Student: The target is a Bacillota protein, the Activator of Hsp90 ATPase homologue 1/2-like C-terminal domain-containing protein, possibly just one domain of it. Its site combines helices, strands and loops, with hydrophobic and charged residues.

Target sequence: MSKYGSLYEKEGRHVLVFERTYPFSPEKVFRIITDADLFTQWYPFATGEMDLNVGGKIKFDDGEGSIYEAVITELNPPHSFCFREVDDLVDIRIKEGDQGCILTFSHAFDDQTMAMYIAAGWHRCLDVLGQLIHGDKIEWEDNALELREYYQKSFR

Starting minibinder, 88 residues: MKKLTEEDKKELRELINKLIEKTGKYPKEDFDLDDPEDLKKIKRFVLREIALFAGGTPPQLIEDEVDDLTAEDLIIFIKYILKKREKR

Here is the predicted structure of the unmutated complex.
């Protein structure tokens, strides 16, 4: 199973999908992705202010005057954590796999020219999430250019 | 790092002015796109704006990515940010 994202069309939108597998229970992985302190470590500009309920807000702050909120649209532990950022949809689903779990990260958006940049960005964030799930030291790899080139070719 | 074309500079100036007007965040209106330090400031600003919408660069790596961005990247990013902000 490839760690690289795939690009799909759905209902007039582009949907970027990543599948990642982990040798841990859905419950463990769900706790990690919804932990306020850990969320700040892999999700860009997250403040850790999260009201974990449907309709609850997730607060983002770029440190330069933009404060922004997402709204939780679905939260069914240990299987789904979904939220809306402006009109983009972020959908995280976790299901049992043969020897652990499968996490599916999806991002729905409108502008195909952004697809390779969005994919490269989430790829790196999801790599760090994987490090958190395994209890490894956090290390942000400097491979944005390589990933953009990969996705540019892949999404042609 | 590739040098900006004159066509790219013209489009970028127009887009940056729109972004400043829309955000109110970029107070300096006399940027020189031929000045590498001014261009870096613009790239940092744009990278931070895109990250709010699109799984962007974590703050820790913005300086590492500034040198990887092309003029074409900037134009694409600013257009996307402007579209997103029209919906707010």
């Amino acid at each position: 199973m490839s760690k690289y994202g795939s690009l799909y069309e759905k209902e007039g939108r582009h949907v970027l999908v990543f599948e990642r597998t982990y040798p841990f229970s859905p419950e463990k992985v769900f706790r990690i992705i919804t932990d306020a302190d850990l969320f700040t470590q892999w999700y860009p500009f997250a403040t850790g202010e999260m009201d974990l309920n449907v309709g609850g807000k997730i607060k983002f702050d770029d440190g330069e005057g933009s404060i922004y909120e997402a709204v939780i649209t679905e939260l069914n532990p240990p299987h789904s954590f979904c939220f809306r950022e402006v009109d983009d949809l972020v959908d995280i689903r976790i299901k049992e796999g043969d020897q652990g779990c499968i996490l599916t990260f999806s991002h729905a958006f409108d502008d195909q020219t952004m697809a390779m940049y969005i994919a490269a960005g989430w790829h790196r964030c999801l790599d760090v999430l994987g490090q958190l799930i395994h209890g490894d030291k956090i290390e942000w790899e400097d491979n944005a250019l390589e990933l953009r080139e990969y996705y540019q070719k892949s999404f042609r | 790092m590739k040098k900006l074309t004159e066509e790219d500079k013209k489009e970028l100036r127009e887009l940056i002015n729109k972004l400043i007007e829309k955000t109110g965040k970029y107070p300096k209106e006399d940027f020189d796109l031929d000045d590498p330090e001014d261009l870096k400031k613009i790239k940092r600003f744009v990278l931070r704006e895109i990250a709010l919408f699109a799984g962007g660069t974590p703050p820790q790596l913005i300086e590492d990515e500034v040198d990887d961005l092309t003029a074409e990247d900037l134009i694409i990013f600013i257009k996307y940010i402007l579209k997103k902000r029209e919906k707010r």

Tutor: The structures and every change in binding are computed predictions, with no measurement to confirm them. Each mutant is compared with the baseline, the best design so far, and its mutations carry forward only if it scores higher.

Student: What comes of changing the binder's glutamate 65 to isoleucine and tyrosine 80 to phenylalanine?

Tutor: Glu65, in helix 3, forms salt bridges with target Arg124 and Arg148; Tyr80, in helix 4, rests on target Asp111 and Met114. The mutant scores far below the baseline. No reliable bound arrangement emerges, so uncompensated loss of the bridges is only a guess, and either mutation could be responsible.

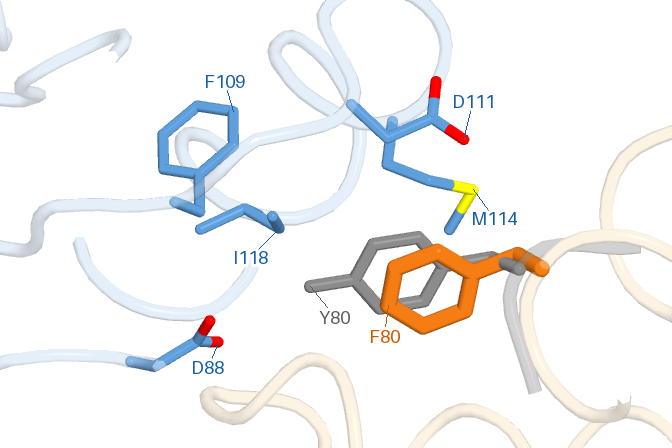
Tyrosine 80 to phenylalanine, with the old side chain gray, the new orange, and target residues including Asp111 and Met114 blue. Here and below, any dashes link polar atoms that lie close in one sampled model; the text follows the consensus of the predictions, so the two can differ.

Student: And alanine 54 to leucine?

Tutor: This loop alanine touches target Ile118. The predicted effect is neutral. Leucine also reaches target Met114 and Tyr117, but that extra hydrophobic contact apparently adds little.

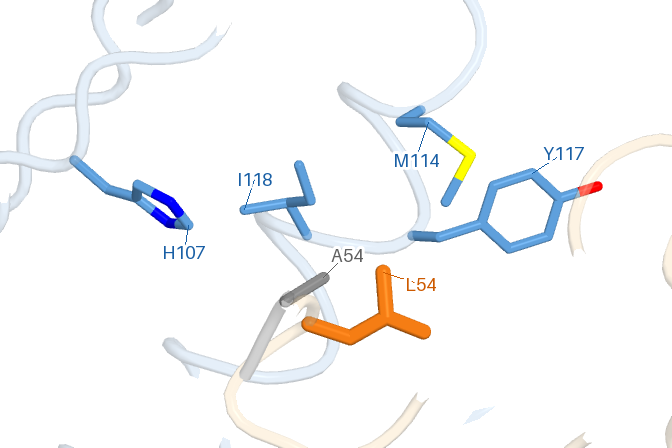
Alanine 54 to leucine, beside target Met114, Tyr117 and Ile118.

Student: What about alanine 54 to phenylalanine with isoleucine 76 to glutamate?

Tutor: Ala54 meets target Ile118, while Ile76, in helix 4, lies against target Met114 and Tyr117. This pair is inferior by the score. The ring meets target His107 instead, and glutamate only grazes target Thr113 and Met114. A charge may suit that hydrophobic surface poorly, though neither mutation is isolated.

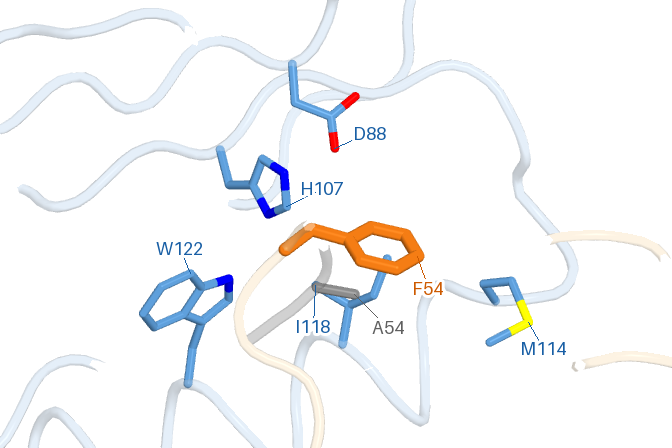
Alanine 54 to phenylalanine, near target His107, Ile118 and Trp122.

Student: How does leucine 52 to lysine fare?

Tutor: Leu52, in helix 2, contacts target Phe45 and Asp62. The mutant scores above the baseline and replaces it. Lysine keeps both contacts, forms a salt bridge with target Asp62, and hydrogen-bonds to target Ser66 and, through backbone, Tyr68. Its long carbon chain probably preserves packing while its positive tip complements the acid.

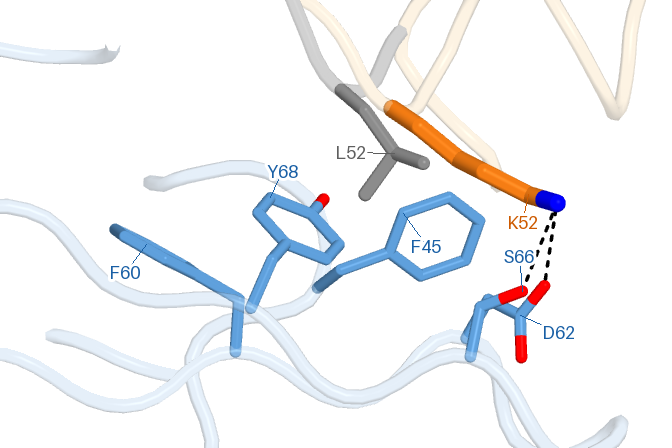
Leucine 52 to lysine, among target Phe45, Asp62, Ser66 and Tyr68.

Student: Take glutamine 60 to valine, leucine 69 to methionine and lysine 84 to phenylalanine.

Tutor: Gln60, in helix 3, touches target Trp140; loop residue Leu69 skims target Arg148; Lys84, in helix 4, pairs with target Asp87 and Asp88. The predicted effect is strongly negative. Valine and methionine find no lasting partners, and phenylalanine hardly reaches the acidic patch. The lost salt bridges plausibly contribute, alongside lost packing elsewhere.

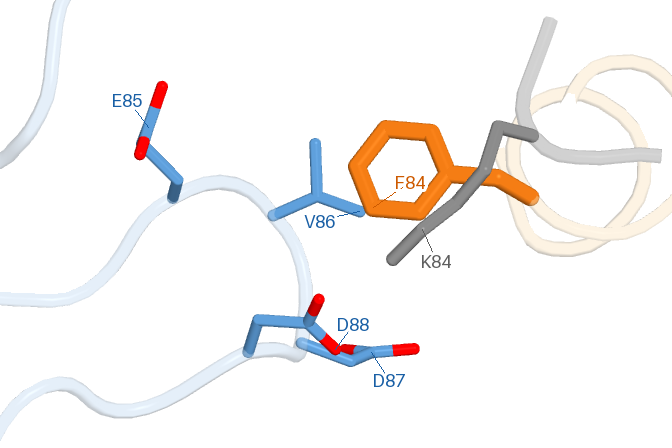
Lysine 84 to phenylalanine, facing target Glu85, Asp87 and Asp88.

Student: What does aspartate 64 to glutamate do?

Tutor: Asp64, in helix 3, sits against target Asp142, another acid. The mutant scores below the baseline. Glutamate gains a salt bridge with target Arg124 while staying near Asp142, so the contacts do not explain the decline.

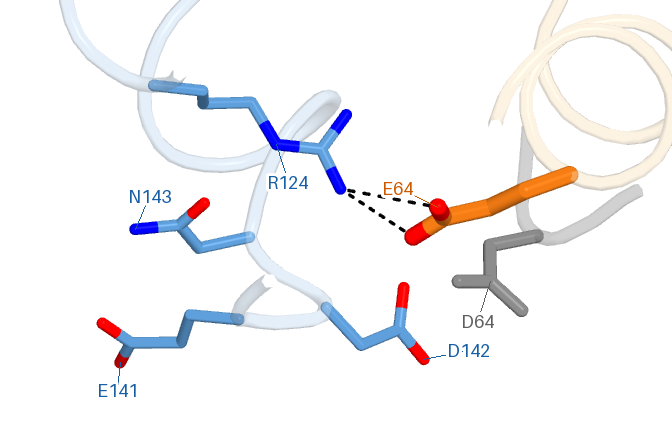
Aspartate 64 to glutamate, near target Arg124 and Asp142.

Student: And glycine 55 to leucine?

Tutor: This loop glycine lightly brushes target His107, Tyr117, Ile118 and Trp122. Leucine is inferior by the score. It settles against target Met114, Tyr117 and Ile118, but binder Lys52, Gln60 and Leu61 lose contacts, suggesting that accommodating it disturbs its neighbors.

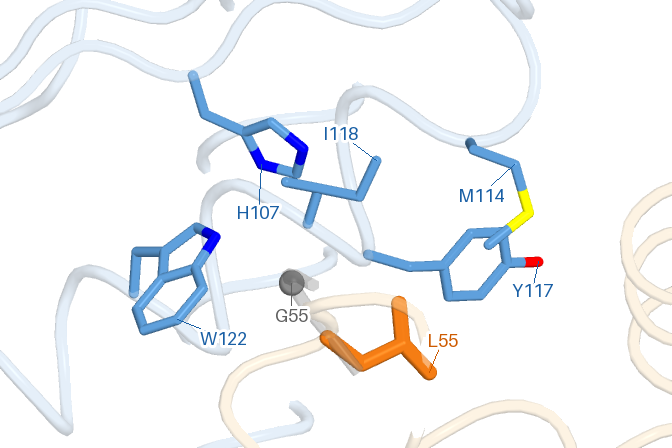
Glycine 55 to leucine, beside target Met114, Tyr117 and Ile118.

Student: How about isoleucine 50 to phenylalanine, glycine 55 to lysine and aspartate 73 to glutamine?

Tutor: Ile50, in helix 2, touches target Met114, and Gly55 has only its light contacts. Asp73, in helix 4, hydrogen-bonds to target Tyr117 and pairs with Arg148. Together, the predicted effect is negative. Phenylalanine adds target Tyr117, and lysine reaches target Glu85 and Trp122, but glutamine loses both polar links, which may outweigh those gains.

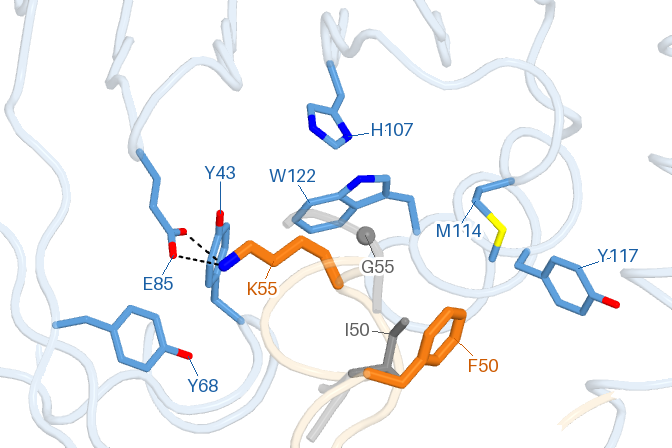
Glycine 55 to lysine and isoleucine 50 to phenylalanine, with target Glu85, Met114, Tyr117 and Trp122.

Student: What follows from lysine 52 to leucine with leucine 61 to methionine?

Tutor: Lys52 engages target Phe45, Asp62, Ser66 and Tyr68; Leu61, in helix 3, contacts target Arg124 and Trp140. The pair scores below the baseline. Leucine retains only packing with target Phe45 and Asp62, while methionine meets target Trp140 and Asp142. Given lysine's earlier benefit alone, losing its polar contacts is the likely cause.

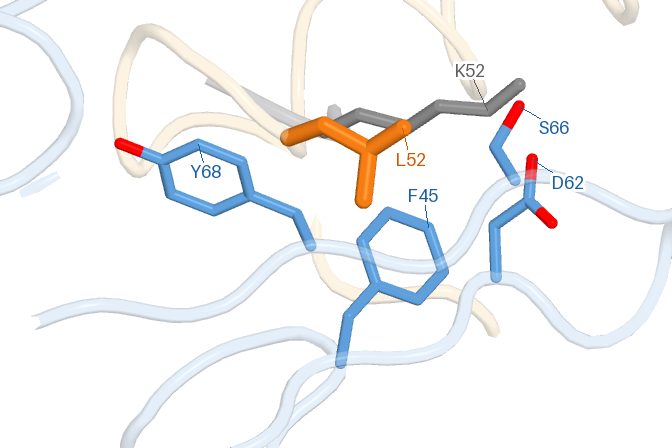
Lysine 52 to leucine, among target Phe45, Asp62, Ser66 and Tyr68.

Student: Consider glycine 55 to proline, leucine 61 to methionine and glutamate 65 to aspartate.

Tutor: Gly55 makes only glancing contact, Leu61 touches target Arg124 and Trp140, and Glu65 bridges target Arg124 and Arg148. This mutant is superior by the score, so all three carry forward. Proline nestles against target Tyr43 and Trp122, methionine meets target Trp140 and Asp142, and aspartate keeps only the Arg124 bridge. Proline may stiffen the loop while adding packing, but its share is uncertain.

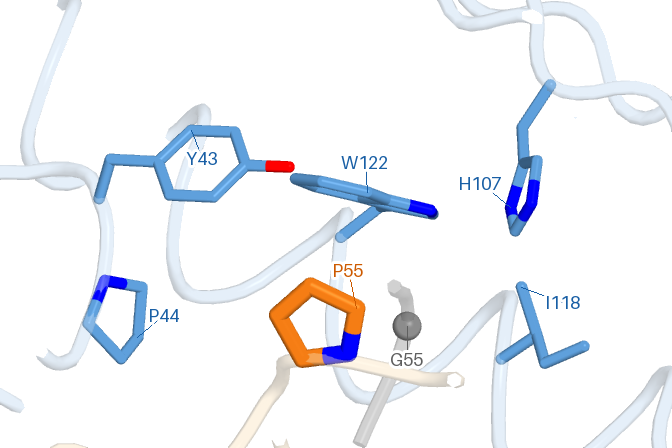
Glycine 55 to proline, near target Tyr43, Pro44 and Trp122.

Student: And glycine 56 to tryptophan with tyrosine 80 to methionine?

Tutor: Loop residue Gly56 skims target Pro44, Gly121, Arg124 and Cys125; Tyr80 rests on target Asp111 and Met114. The result scores far below the baseline. Tryptophan lies against target Met114, Tyr117 and Ile118, methionine loses target Asp111, and binder Ile76 loses target Tyr117. The large ring may crowd the interface, though either mutation could contribute.

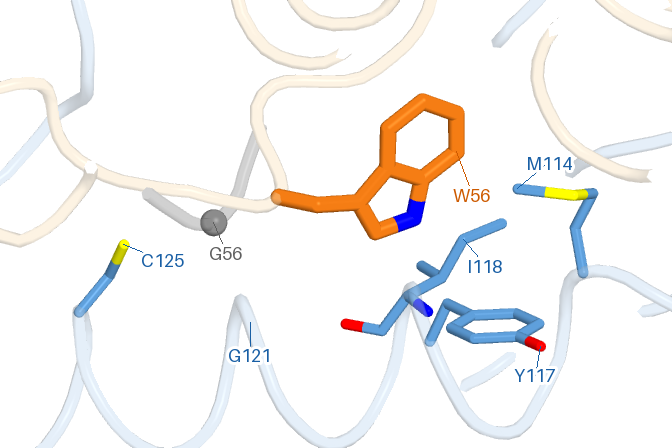
Glycine 56 to tryptophan, beside target Met114, Tyr117, Ile118 and Gly121.

Student: What about proline 59 to phenylalanine?

Tutor: Pro59, in helix 3, sits on target Phe45. The predicted effect is negative. Phenylalanine contacts target Pro44 instead, so proline's compact fit against the aromatic ring, or its backbone rigidity, probably matters.

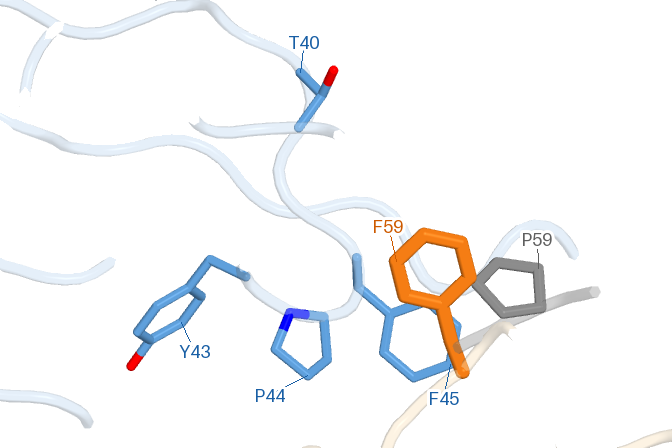
Proline 59 to phenylalanine, near target Pro44 and Phe45.

Student: How do leucine 39 to phenylalanine and threonine 70 to serine fare?

Tutor: Neither Leu39, in helix 2, nor loop residue Thr70 consistently touches the target. The mutant scores above the baseline, and both mutations stay. The new residues also lack stable target partners, although binder Gly56 gains a backbone hydrogen bond to target Arg124. Any benefit is presumably indirect.

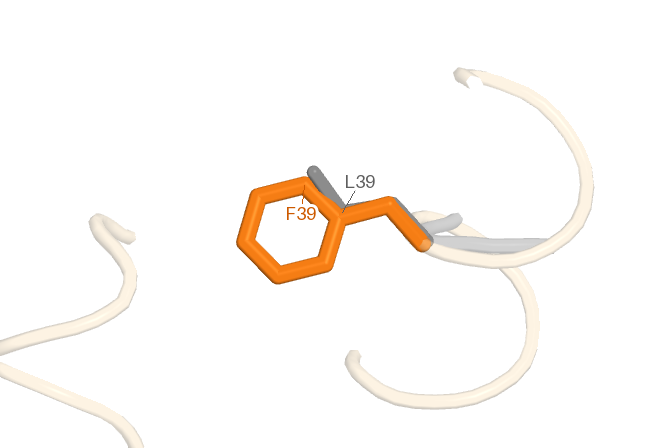
Leucine 39 to phenylalanine, with no target residue close enough to show.

Student: Take glutamate 49 to methionine with aspartate 68 to isoleucine.

Tutor: Glu49, in helix 2, lies near target Asp62. Asp68, in helix 3, lies near target Asp142 and contacts Leu145 and Arg148. By the score, this mutant is inferior. Methionine scarcely reaches target Asp62, and isoleucine packs against target Ala144, Leu145 and Arg148. Two like-charge pairings disappear, but binder Lys25 and Lys52 lose their bridges to target Asp62, which may cost more.

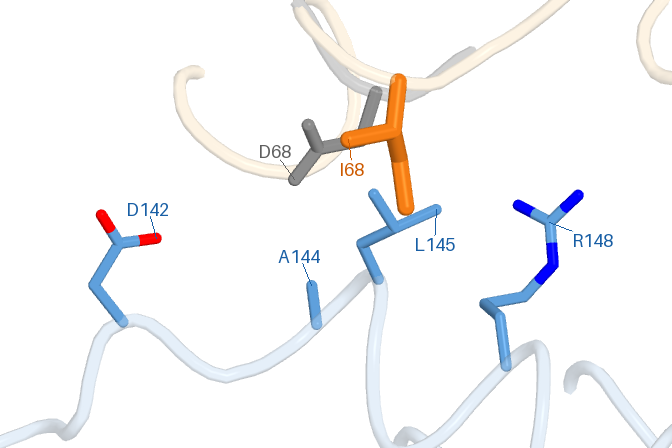
Aspartate 68 to isoleucine, beside target Asp142, Ala144, Leu145 and Arg148.

Student: What of arginine 48 to lysine, glycine 56 to phenylalanine and methionine 61 to leucine?

Tutor: Arg48, in helix 2, pairs with target Glu64 and hydrogen-bonds to the backbone of target Asp62. Gly56 bonds to target Arg124, and Met61 touches target Trp140 and Asp142. The predicted effect is strongly negative. Lysine keeps only the salt bridge, and leucine trades target Asp142 for Arg124. Phenylalanine keeps the backbone bond and meets target Met114, Tyr117, Ile118 and Gly121, so crowding is again a suspect.

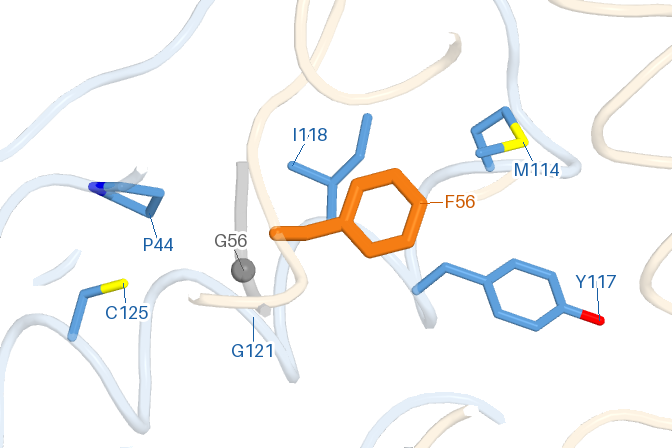
Glycine 56 to phenylalanine, among target Met114, Tyr117, Ile118 and Gly121.

Student: And arginine 48 to lysine alone?

Tutor: Arg48 starts with those same links to target Asp62 and Glu64. Lysine scores below the baseline, less drastically than the triple mutant. The salt bridge survives, but the backbone hydrogen bond goes, and binder Pro55 loses target Tyr43 and Pro44. Arginine's branched tip probably serves both partners at once.

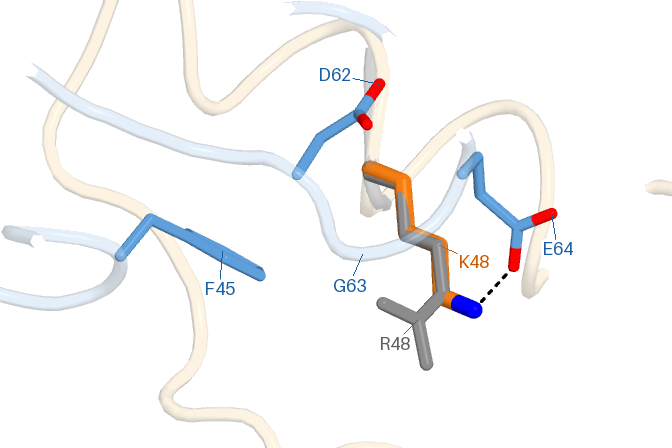
Arginine 48 to lysine, facing target Asp62, Gly63 and Glu64.

Student: What does aspartate 64 to asparagine do?

Tutor: Asp64 still sits against target Asp142. The mutant scores about level with the baseline. Asparagine replaces the like-charge pairing with a hydrogen bond, suggesting that the repulsion costs little.

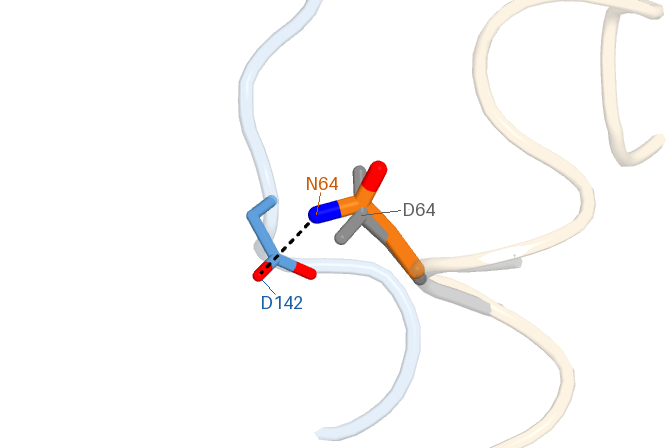
Aspartate 64 to asparagine, beside target Asp142.

Student: How about threonine 57 to phenylalanine, aspartate 65 to tryptophan and aspartate 73 to phenylalanine?

Tutor: Loop residue Thr57 grazes target Pro44, Phe45 and Arg124; Asp65 pairs with target Arg124; Asp73 holds target Tyr117 and Arg148. The predicted effect is roughly neutral. The binder shifts, and all three rings contact target Tyr117. New hydrophobic packing may offset the lost salt bridges.

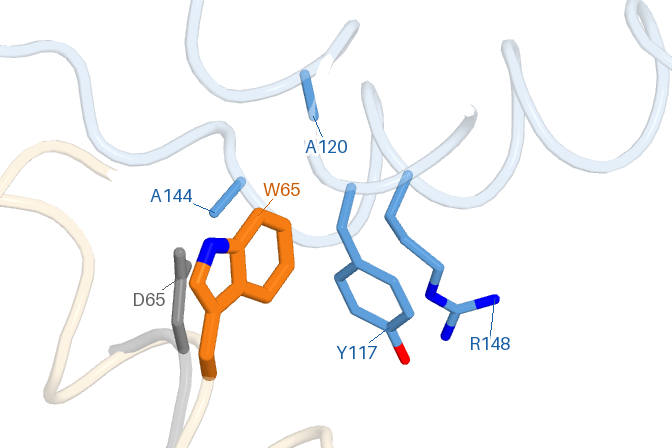
Aspartate 65 to tryptophan, with the old binder overlaid on the new pose, near target Tyr117, Ala120, Ala144 and Arg148.

Student: Which design is best overall?

Tutor: The one carrying Phe39, Lys52, Pro55, Met61, Asp65 and Ser70. It scores far above the start, and its interface is confidently predicted.

Final sequence: MKKLTEEDKKELRELINKLIEKTGKYPKEDFDLDDPEDFKKIKRFVLREIAKFAPGTPPQMIEDDVDDLSAEDLIIFIKYILKKREKR

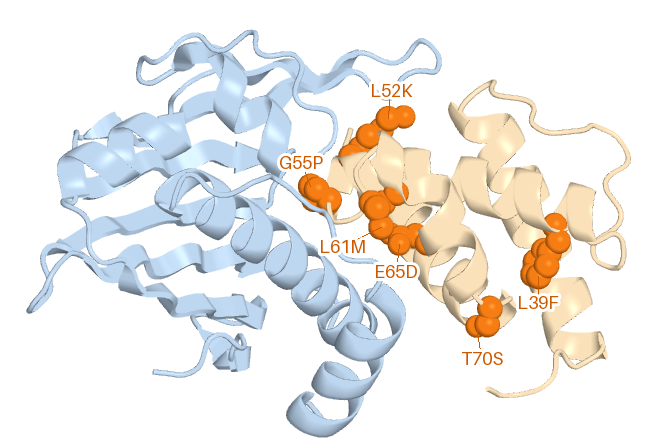
The whole final complex, with the target pale blue, the binder pale orange, and side chains that differ from the start as orange spheres.

Student: So what does this target want from a binder?

Tutor: The predictions favor positive side chains facing its acids. Single mutations support binder Arg48 and Lys52 at the target's Asp62 loop, and binder Pro59 on target Phe45. Combined mutations point, less certainly, to binder Lys84 beside target Asp87 and Asp88, Pro55 against target Tyr43 and Trp122, and glycine at binder position 56.

In the modelled interface, hydrophobic binder residues Ile50, Ile76, Phe77 and Tyr80 cover the target helix around Met114 and Tyr117. Acids at binder positions 65 and 73 pair with target Arg124 and Arg148, although an aromatic alternative scores similarly in a shifted pose.

The predictions argue against leucine at binder position 55, large rings at 56 or 59, and glutamate at 64. Above all, they discourage adding packing or removing like charges at the expense of the surrounding contacts.